Scientist: The starting design is a minibinder against a Spo0E family aspartyl-phosphate phosphatase from Brevibacillus.

Target: MLNGLQILDLLRETENKMLHLHKAIDRVSNEPDFRESVSVLTEVVRDYQMQLDKMKHALRNVEITNQHQQHGNQEHQNTQH

Starting binder: MMSKKERKEKLKELKEFADYLEELLKKEEDSESSITNSRIRIALMLIIDIVEKNEDVDSEAIDKFLKIAMELIELYKDIRELKKLL

Predicted complex (target, then binder):
């Protein structure tokens, strides 16, 4: 069984790979012949990001419960504005 | 820009990866992952169609696209592993 630190490391590594893929897709997006294919891959990356966000939300629920006593640190919820 | 031989080799690489994805889809029981892998395969098939119709497609762009597709599959494997852990 992996511990929580190993899970967080894997999640971070996955997010870093995601960021590099966004940049790689941007570089290929300049190719006009590939526009439709690039659009499909962009949807795939967005879908992966949504799946990662769900996992981060589940982990954050544990953190929010632990931080219930501190009650003031909500910058993560405000970044959507 | 590509020679006729190079174009044939690129088409072979693209088609072999598309076949690999089809095999991955047959083994995938998670509907969300199956849809995602199907989308990657669709993107590959669109590129194959373009390369078959247009001799002027940039070989470097094909290589970049293949690298992105391969990395997306590795990312899928990472996400699948994370789902099992959580």
């Amino acid at each position: 069984m992996l511990n929580g630190l190993q899970i967080l490391d894997l999640l971070r590594e996955t997010e870093n790979k995601m960021l590099h893929l966004h940049k790689a897709i941007d570089r290929v997006s300049n190719e006009p012949d590939f526009r439709e294919s690039v659009s499909v891959l962009t949807e795939v990356v967005r879908d992966y990001q949504m799946q990662l966000d769900k996992m981060k939300h589940a982990l954050r629920n544990v953190e929010i419960t632990n931080q219930h006593q501190q009650h003031g640190n909500q910058e993560h919820q405000n970044t959507q504005h | 820009m590509m020679s006729k031989k190079e174009r044939k080799e690129k088409l072979k690489e693209l088609k072999e990866f598309a076949d690999y994805l089809e095999e991955l889809l047959k083994k995938e029981e998670d509907s969300e992952s199956s849809i995602t892998n199907s989308r990657i395969r669709i993107a590959l098939m669109l590129i194959i169609d373009i390369v078959e119709k247009n001799e002027d497609v940039d070989s470097e762009a094909i290589d970049k696209f293949l690298k992105i597709a391969m990395e997306l599959i590795e990312l899928y494997k990472d996400i699948r592993e994370l789902k099992k852990l959580l």

How does it sit?

Colleague: Its second and third helices lie against the target's helices. The second crosses target V40, L41 and V44, while the third runs from target F34 past L21 and Y48 to L10 and M55. All structures and binding outcomes here are computed predictions, not measurements.

Scientist: What's the binding outcome of L75I?

Colleague: A predicted improvement, so this mutant becomes the parent. In the third helix, leucine touches target T14, K17, M18, L21 and Y48. Isoleucine keeps K17, M18 and Y48, and binder D78 gains a hydrogen bond to target T14. The different branching may let the neighbouring turn settle closer.

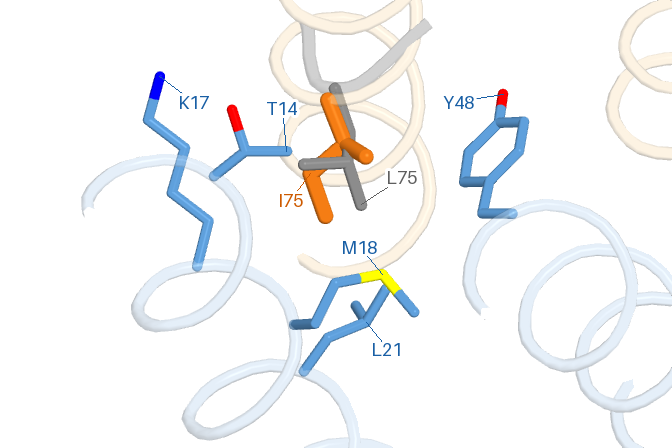
L75I beside target T14, K17, M18, L21 and Y48, with the old side chain gray, the new one orange and target residues blue. Here and below, any dashes link polar atoms that lie close in one sampled model; some don't hold up in repeat predictions, and the text doesn't count them.

Scientist: Is K83R likely to gain or lose affinity?

Colleague: Likely neither, so the parent stays. Arginine keeps lysine's contact with target M55 but drops its hydrogen bond to Q51, which suggests that bond is dispensable.

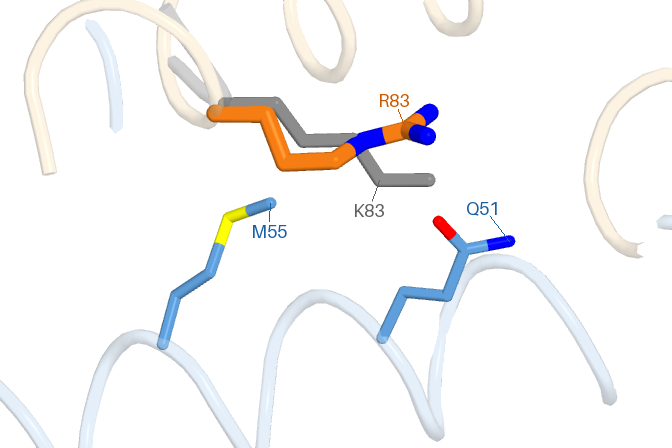
K83R with target Q51 and M55.

Scientist: Good or bad for binding: I50K with D78E?

Colleague: Neither, as modelled, and both are set aside. Lysine lies against target D33 as isoleucine does, forming no salt bridge. The longer acid at 78 leaves target L10 but preserves the hydrogen bond to T14 and the salt bridge with K17.

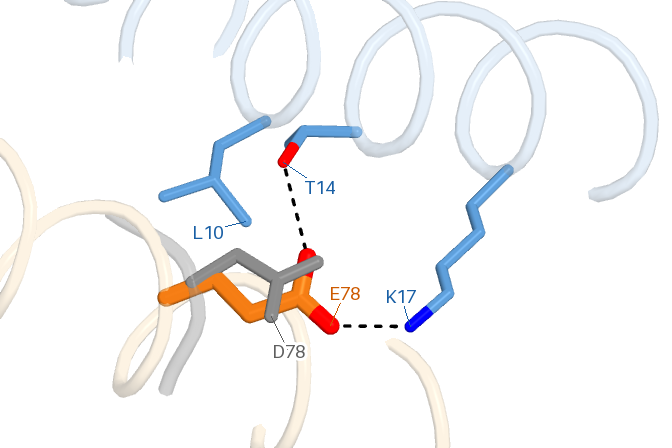
D78E with target L10, T14 and K17.

Scientist: Would K64F, I68E and I79Y together bind any differently from the parent?

Colleague: Yes, far more weakly by prediction, and we drop them. In the parent, K64 touches target V28, I79 meets Y48 and L52, and I68 nestles among L21, A24, I25, V28 and L41. The mutant has no reliable placement. Burying a charge at 68 is a plausible cause, though either new ring could contribute.

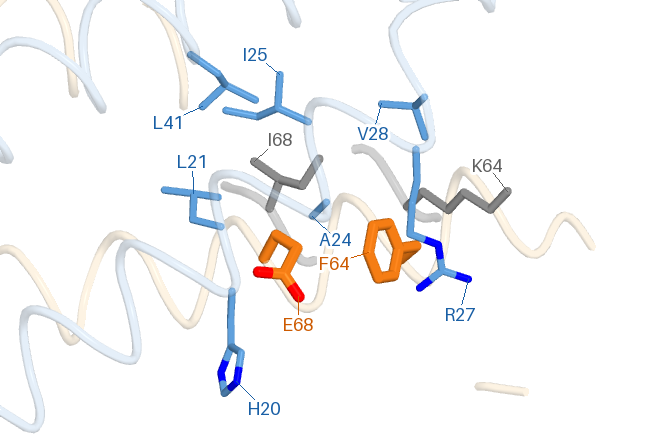
I68E and K64F with target residues including L21, A24, I25, V28 and L41.

Scientist: Does A61Y with I79M cost us anything?

Colleague: No, predicted binding holds, and the parent is unchanged. Tyrosine adds target V28 to alanine's contacts with E31 and F34, and methionine adds target Q51 to Y48 and L52. Binder A43 loses its backbone hydrogen bond to target S37, so gains and losses may cancel.

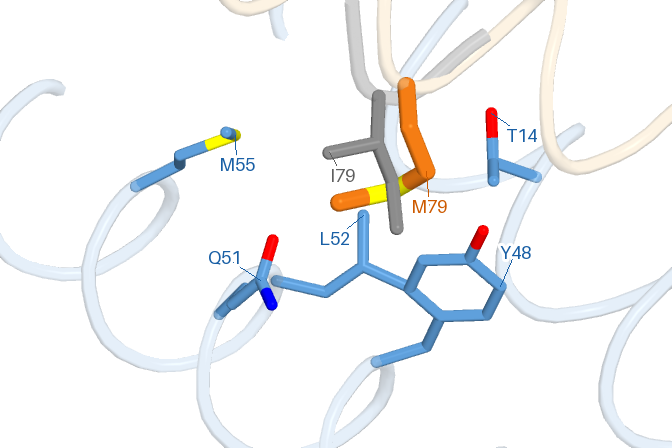
I79M with target Y48, Q51, L52 and M55.

Scientist: What's the outcome of A61Y, K64I and I79M combined?

Colleague: A computed improvement, and all three carry forward. Where lysine touches only target V28, I64 covers A24, R27 and V28. Y61 now hydrogen-bonds to target E31, and M79 reaches target M55. Since the other two are neutral as a pair, K64I makes the difference in this setting, probably by offering a nonpolar surface and removing a positive charge near target R27.

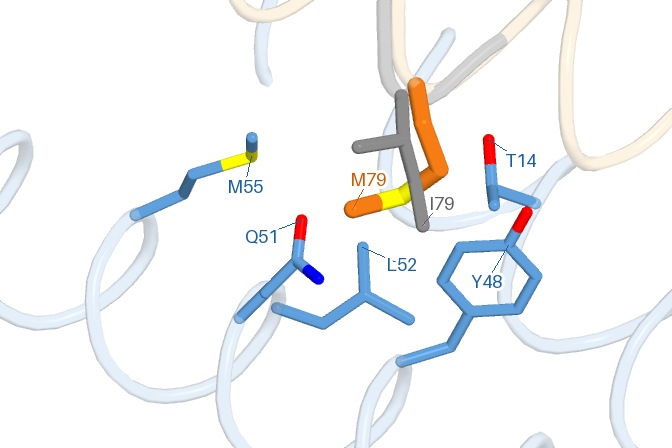
I79M in the triple mutant, with target Y48, Q51, L52 and M55.

Scientist: Is A43K likely to gain or lose affinity?

Colleague: Likely to lose a great deal, so alanine stays. It sits in the second helix against target V40 and L41. Lysine forms a salt bridge with target E36 but leaves L41, while binder L46 and I50 lose target E36 and D33. A long, charged side chain probably disrupts a close fit that the salt bridge cannot make up for.

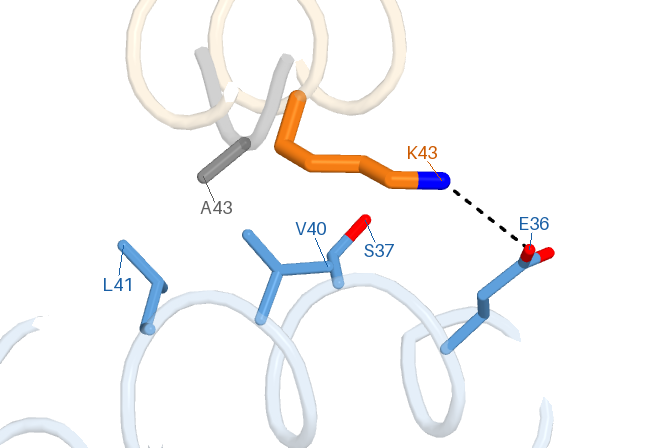
A43K with target E36, S37, V40 and L41.

Scientist: Good or bad: R39K with E71I?

Colleague: Neither in the prediction, so we keep the parent. Lysine retains arginine's salt bridge with target D47 and adds one with E43. Isoleucine at 71 adds target K17 to glutamate's contacts with H20 and L21. The extra contacts bring no evident benefit.

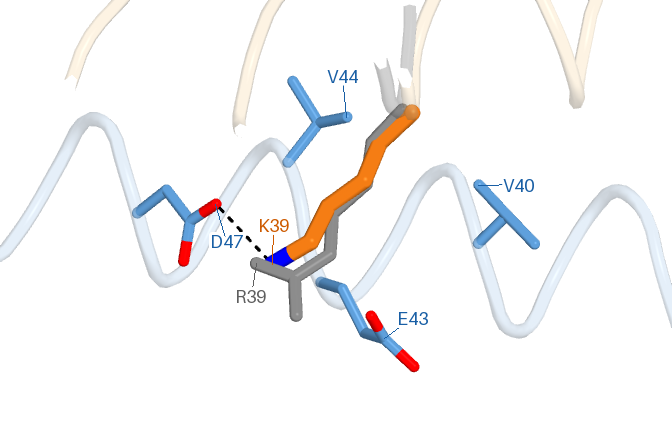
R39K with target V40, E43, V44 and D47.

Scientist: Would F65A with Y76F change binding?

Colleague: Yes, it is predicted to be stronger, and this is the new parent. Alanine keeps phenylalanine's contact with target F34 and gives up V28. Either ring at 76 only grazes target Y48. Elsewhere, binder E71 reaches target K17, and binder K83 hydrogen-bonds to target Q51. Less bulk at 65 might let the helix settle, but the contacts don't clearly explain the gain, and neither mutation is isolated.

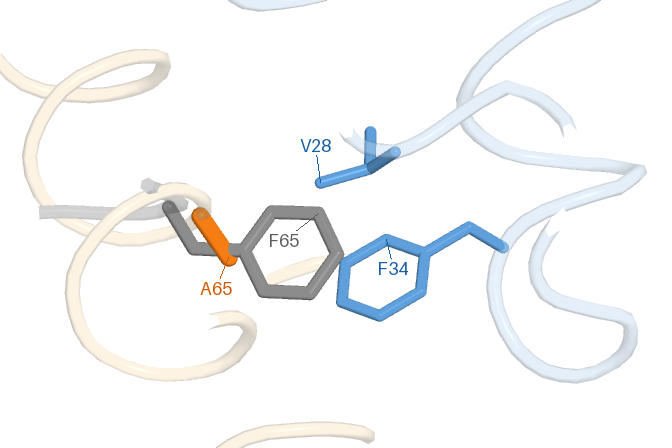
F65A with target V28 and F34.

Scientist: Do E32N, T36P and I42M together cost us anything?

Colleague: Yes, modelled binding weakens, so they go no further. In the parent, E32 brushes target K54, T36 hydrogen-bonds to D47 and touches Y48, and I42 rests on V40. None of the replacements holds a lasting contact. Proline is a natural suspect, since it removes the hydroxyl and can distort the second helix, but the blame may be shared.

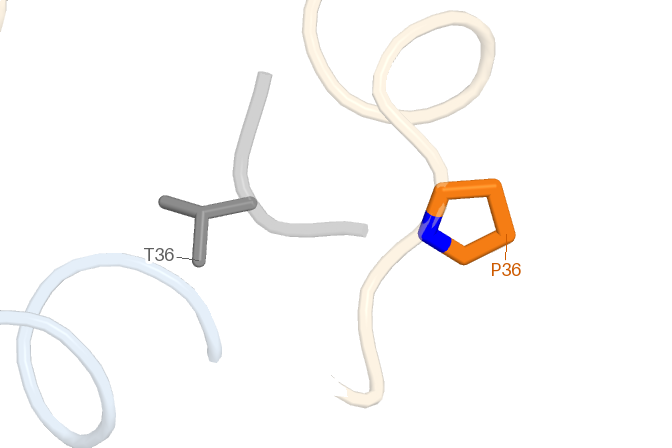
T36P, with the old binder overlaid on the new pose and no target residue near enough to draw.

Scientist: What's the outcome of E32R, L82R and L86I together?

Colleague: No meaningful predicted shift, and the parent stands. R32 loses the faint touch on target K54. R82 leaves target M55 but stays against L10 and L11, hydrogen-bonding to the backbone of L10. Its long stem may partly stand in for leucine. At the binder's tip, I86 keeps target M55 and L59 but loses I7.

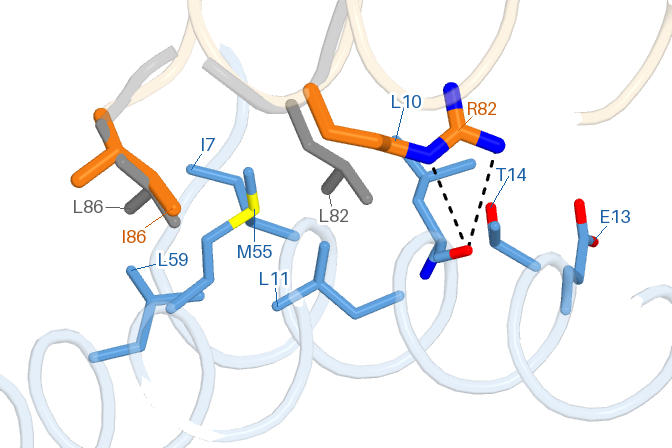
L82R and L86I with target residues including I7, L10, L11, M55 and L59.

Scientist: Is a mutant with I40V, L72F and E81Q likely to gain or lose affinity?

Colleague: Likely to lose heavily, so it is discarded. The shorter valine keeps target V44 but loses Y48. Phenylalanine presses on target L21, L41, V44 and Y48, which leucine only skims, and Q81 touches target L10 just as glutamate does. Binder T36 and Y61 lose their hydrogen bonds to target D47 and E31. The ring may wedge the partners apart, though it isn't examined alone.

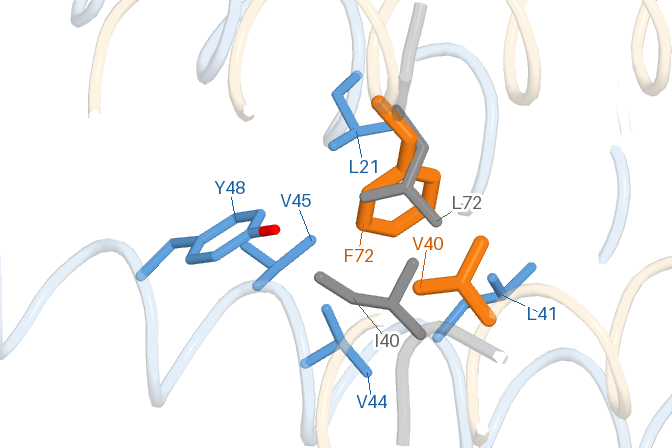
L72F and I40V with target L21, L41, V44, V45 and Y48.

Scientist: Good or bad: I42M with F76Q?

Colleague: Neither, by computation, and they aren't adopted. Methionine keeps isoleucine's contact with target V40, and glutamine turns a glancing contact with target Y48 into a hydrogen bond, while binder Y61 loses its bond to target E31. This also makes I42M a less likely cause of the earlier loss alongside T36P.

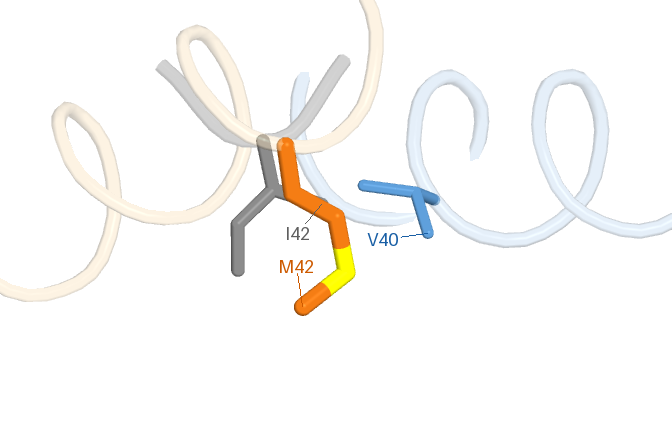
I42M with target V40.

Scientist: Would I40R, D78G and E81T bind any differently from the parent?

Colleague: Yes, much more weakly in the model, so the parent remains. Arginine keeps isoleucine's contacts with target V44 and Y48 and adds a hydrogen bond to Y48, but brings charge to a nonpolar patch. Glycine at 78 forfeits the bonds to target T14 and K17 and tends to loosen helices. T81 still touches target L10. Either of the first two could plausibly explain the loss.

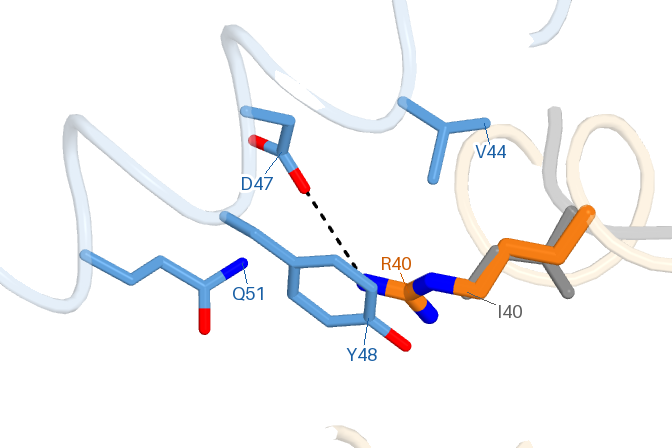
I40R with target V44, D47, Y48 and Q51.

Scientist: Does L82P cost us anything?

Colleague: Yes, predicted binding falls, and leucine stays. Proline keeps target L10 and M55 but loses L11. Arginine, tolerated here in combination, keeps L11 and suits a helix, so the cost could come from that lost contact or from proline disturbing the backbone.

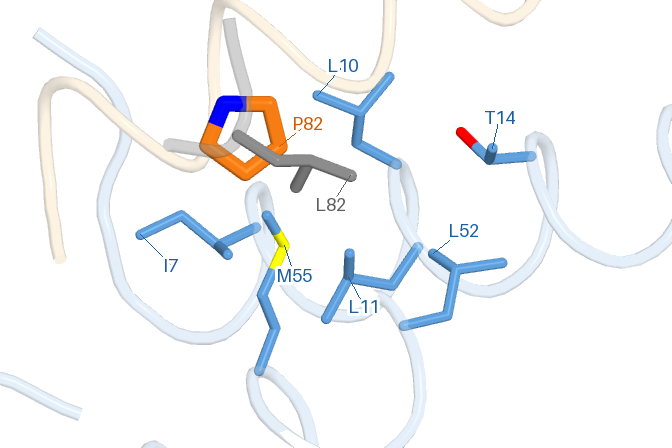
L82P with target residues including L10, L11 and M55.

Scientist: What's the binding outcome of I75F?

Colleague: A large predicted reduction, so we keep isoleucine. The ring retains target K17, M18 and Y48, reaches T14 and L52, and leaves L21. Binder I68 also loses target L21, and binder Y61 its hydrogen bond to target E31. With isoleucine ahead of both leucine and phenylalanine, this site seems to select for shape, and the ring probably displaces the helix.

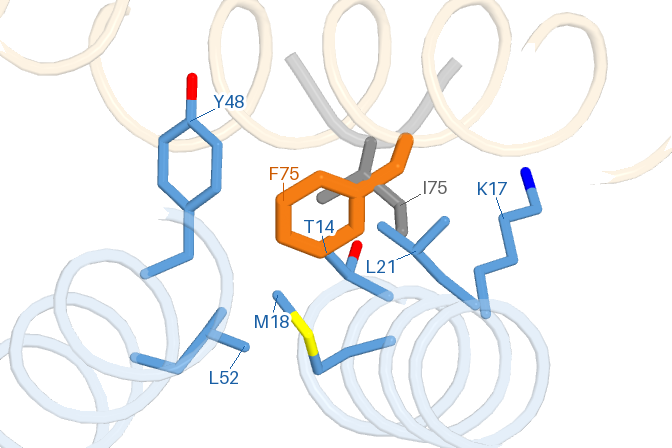
I75F with target T14, K17, M18, L21, Y48 and L52.

Scientist: Is E32R alone likely to gain or lose affinity?

Colleague: Likely neither, and the parent is retained. Glutamate scarcely meets target K54, and arginine puts a like charge near it without apparent penalty, probably because this position is at the interface's edge.

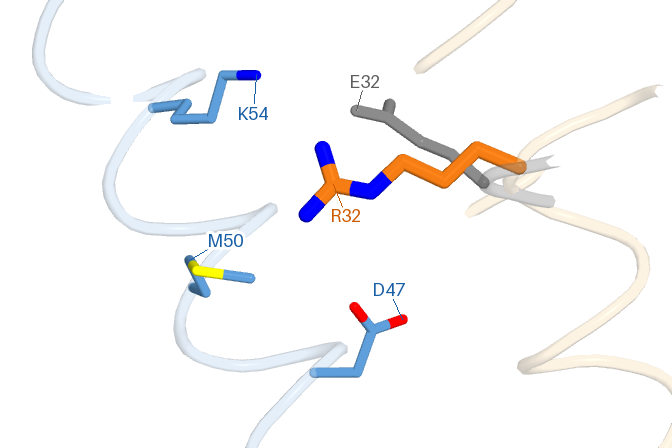
E32R with target D47, M50 and K54.

Scientist: Which design comes out best overall?

Colleague: The one carrying A61Y, K64I, F65A, L75I, Y76F and I79M. It has a confidently modelled interface and is predicted to bind far better than the starting design.

Final binder: MMSKKERKEKLKELKEFADYLEELLKKEEDSESSITNSRIRIALMLIIDIVEKNEDVDSEYIDIALKIAMELIEIFKDMRELKKLL

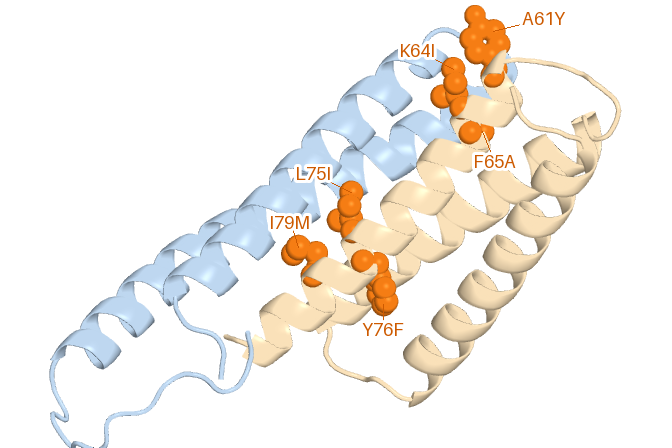
The final complex, with the target pale blue, the binder pale orange and side chains that differ from the start as orange spheres.

Scientist: So what does this target want from a binder?

Colleague: The predictions favor a well-fitted nonpolar strip along the binder's third helix. That means isoleucine at 75 against target M18, L21 and Y48, and isoleucine at 64 over A24, R27 and V28. Binder I68, M79 and L82 extend the strip, with Y61 and a small A65 by target F34. On the second helix, they favor alanine at 43 against target L41, and retain isoleucine at 40 against V44 and Y48.

Polar contacts flank that strip: an acid at binder 78 for target T14 and K17, a base at 39 for target D47, and T36 hydrogen-bonding to the same residue. Binder positions 32, 42, 50, 71, 76 and 83 appear more forgiving.

The predictions argue against lysine at binder 43, phenylalanine at 75 and proline at 82. Less certainly, since they come in combinations, they disfavor charge at 40 or 68, a ring at 72, proline at 36 and glycine at 78. An extra salt bridge or hydrogen bond does not by itself improve predicted binding, and fit seems to matter more.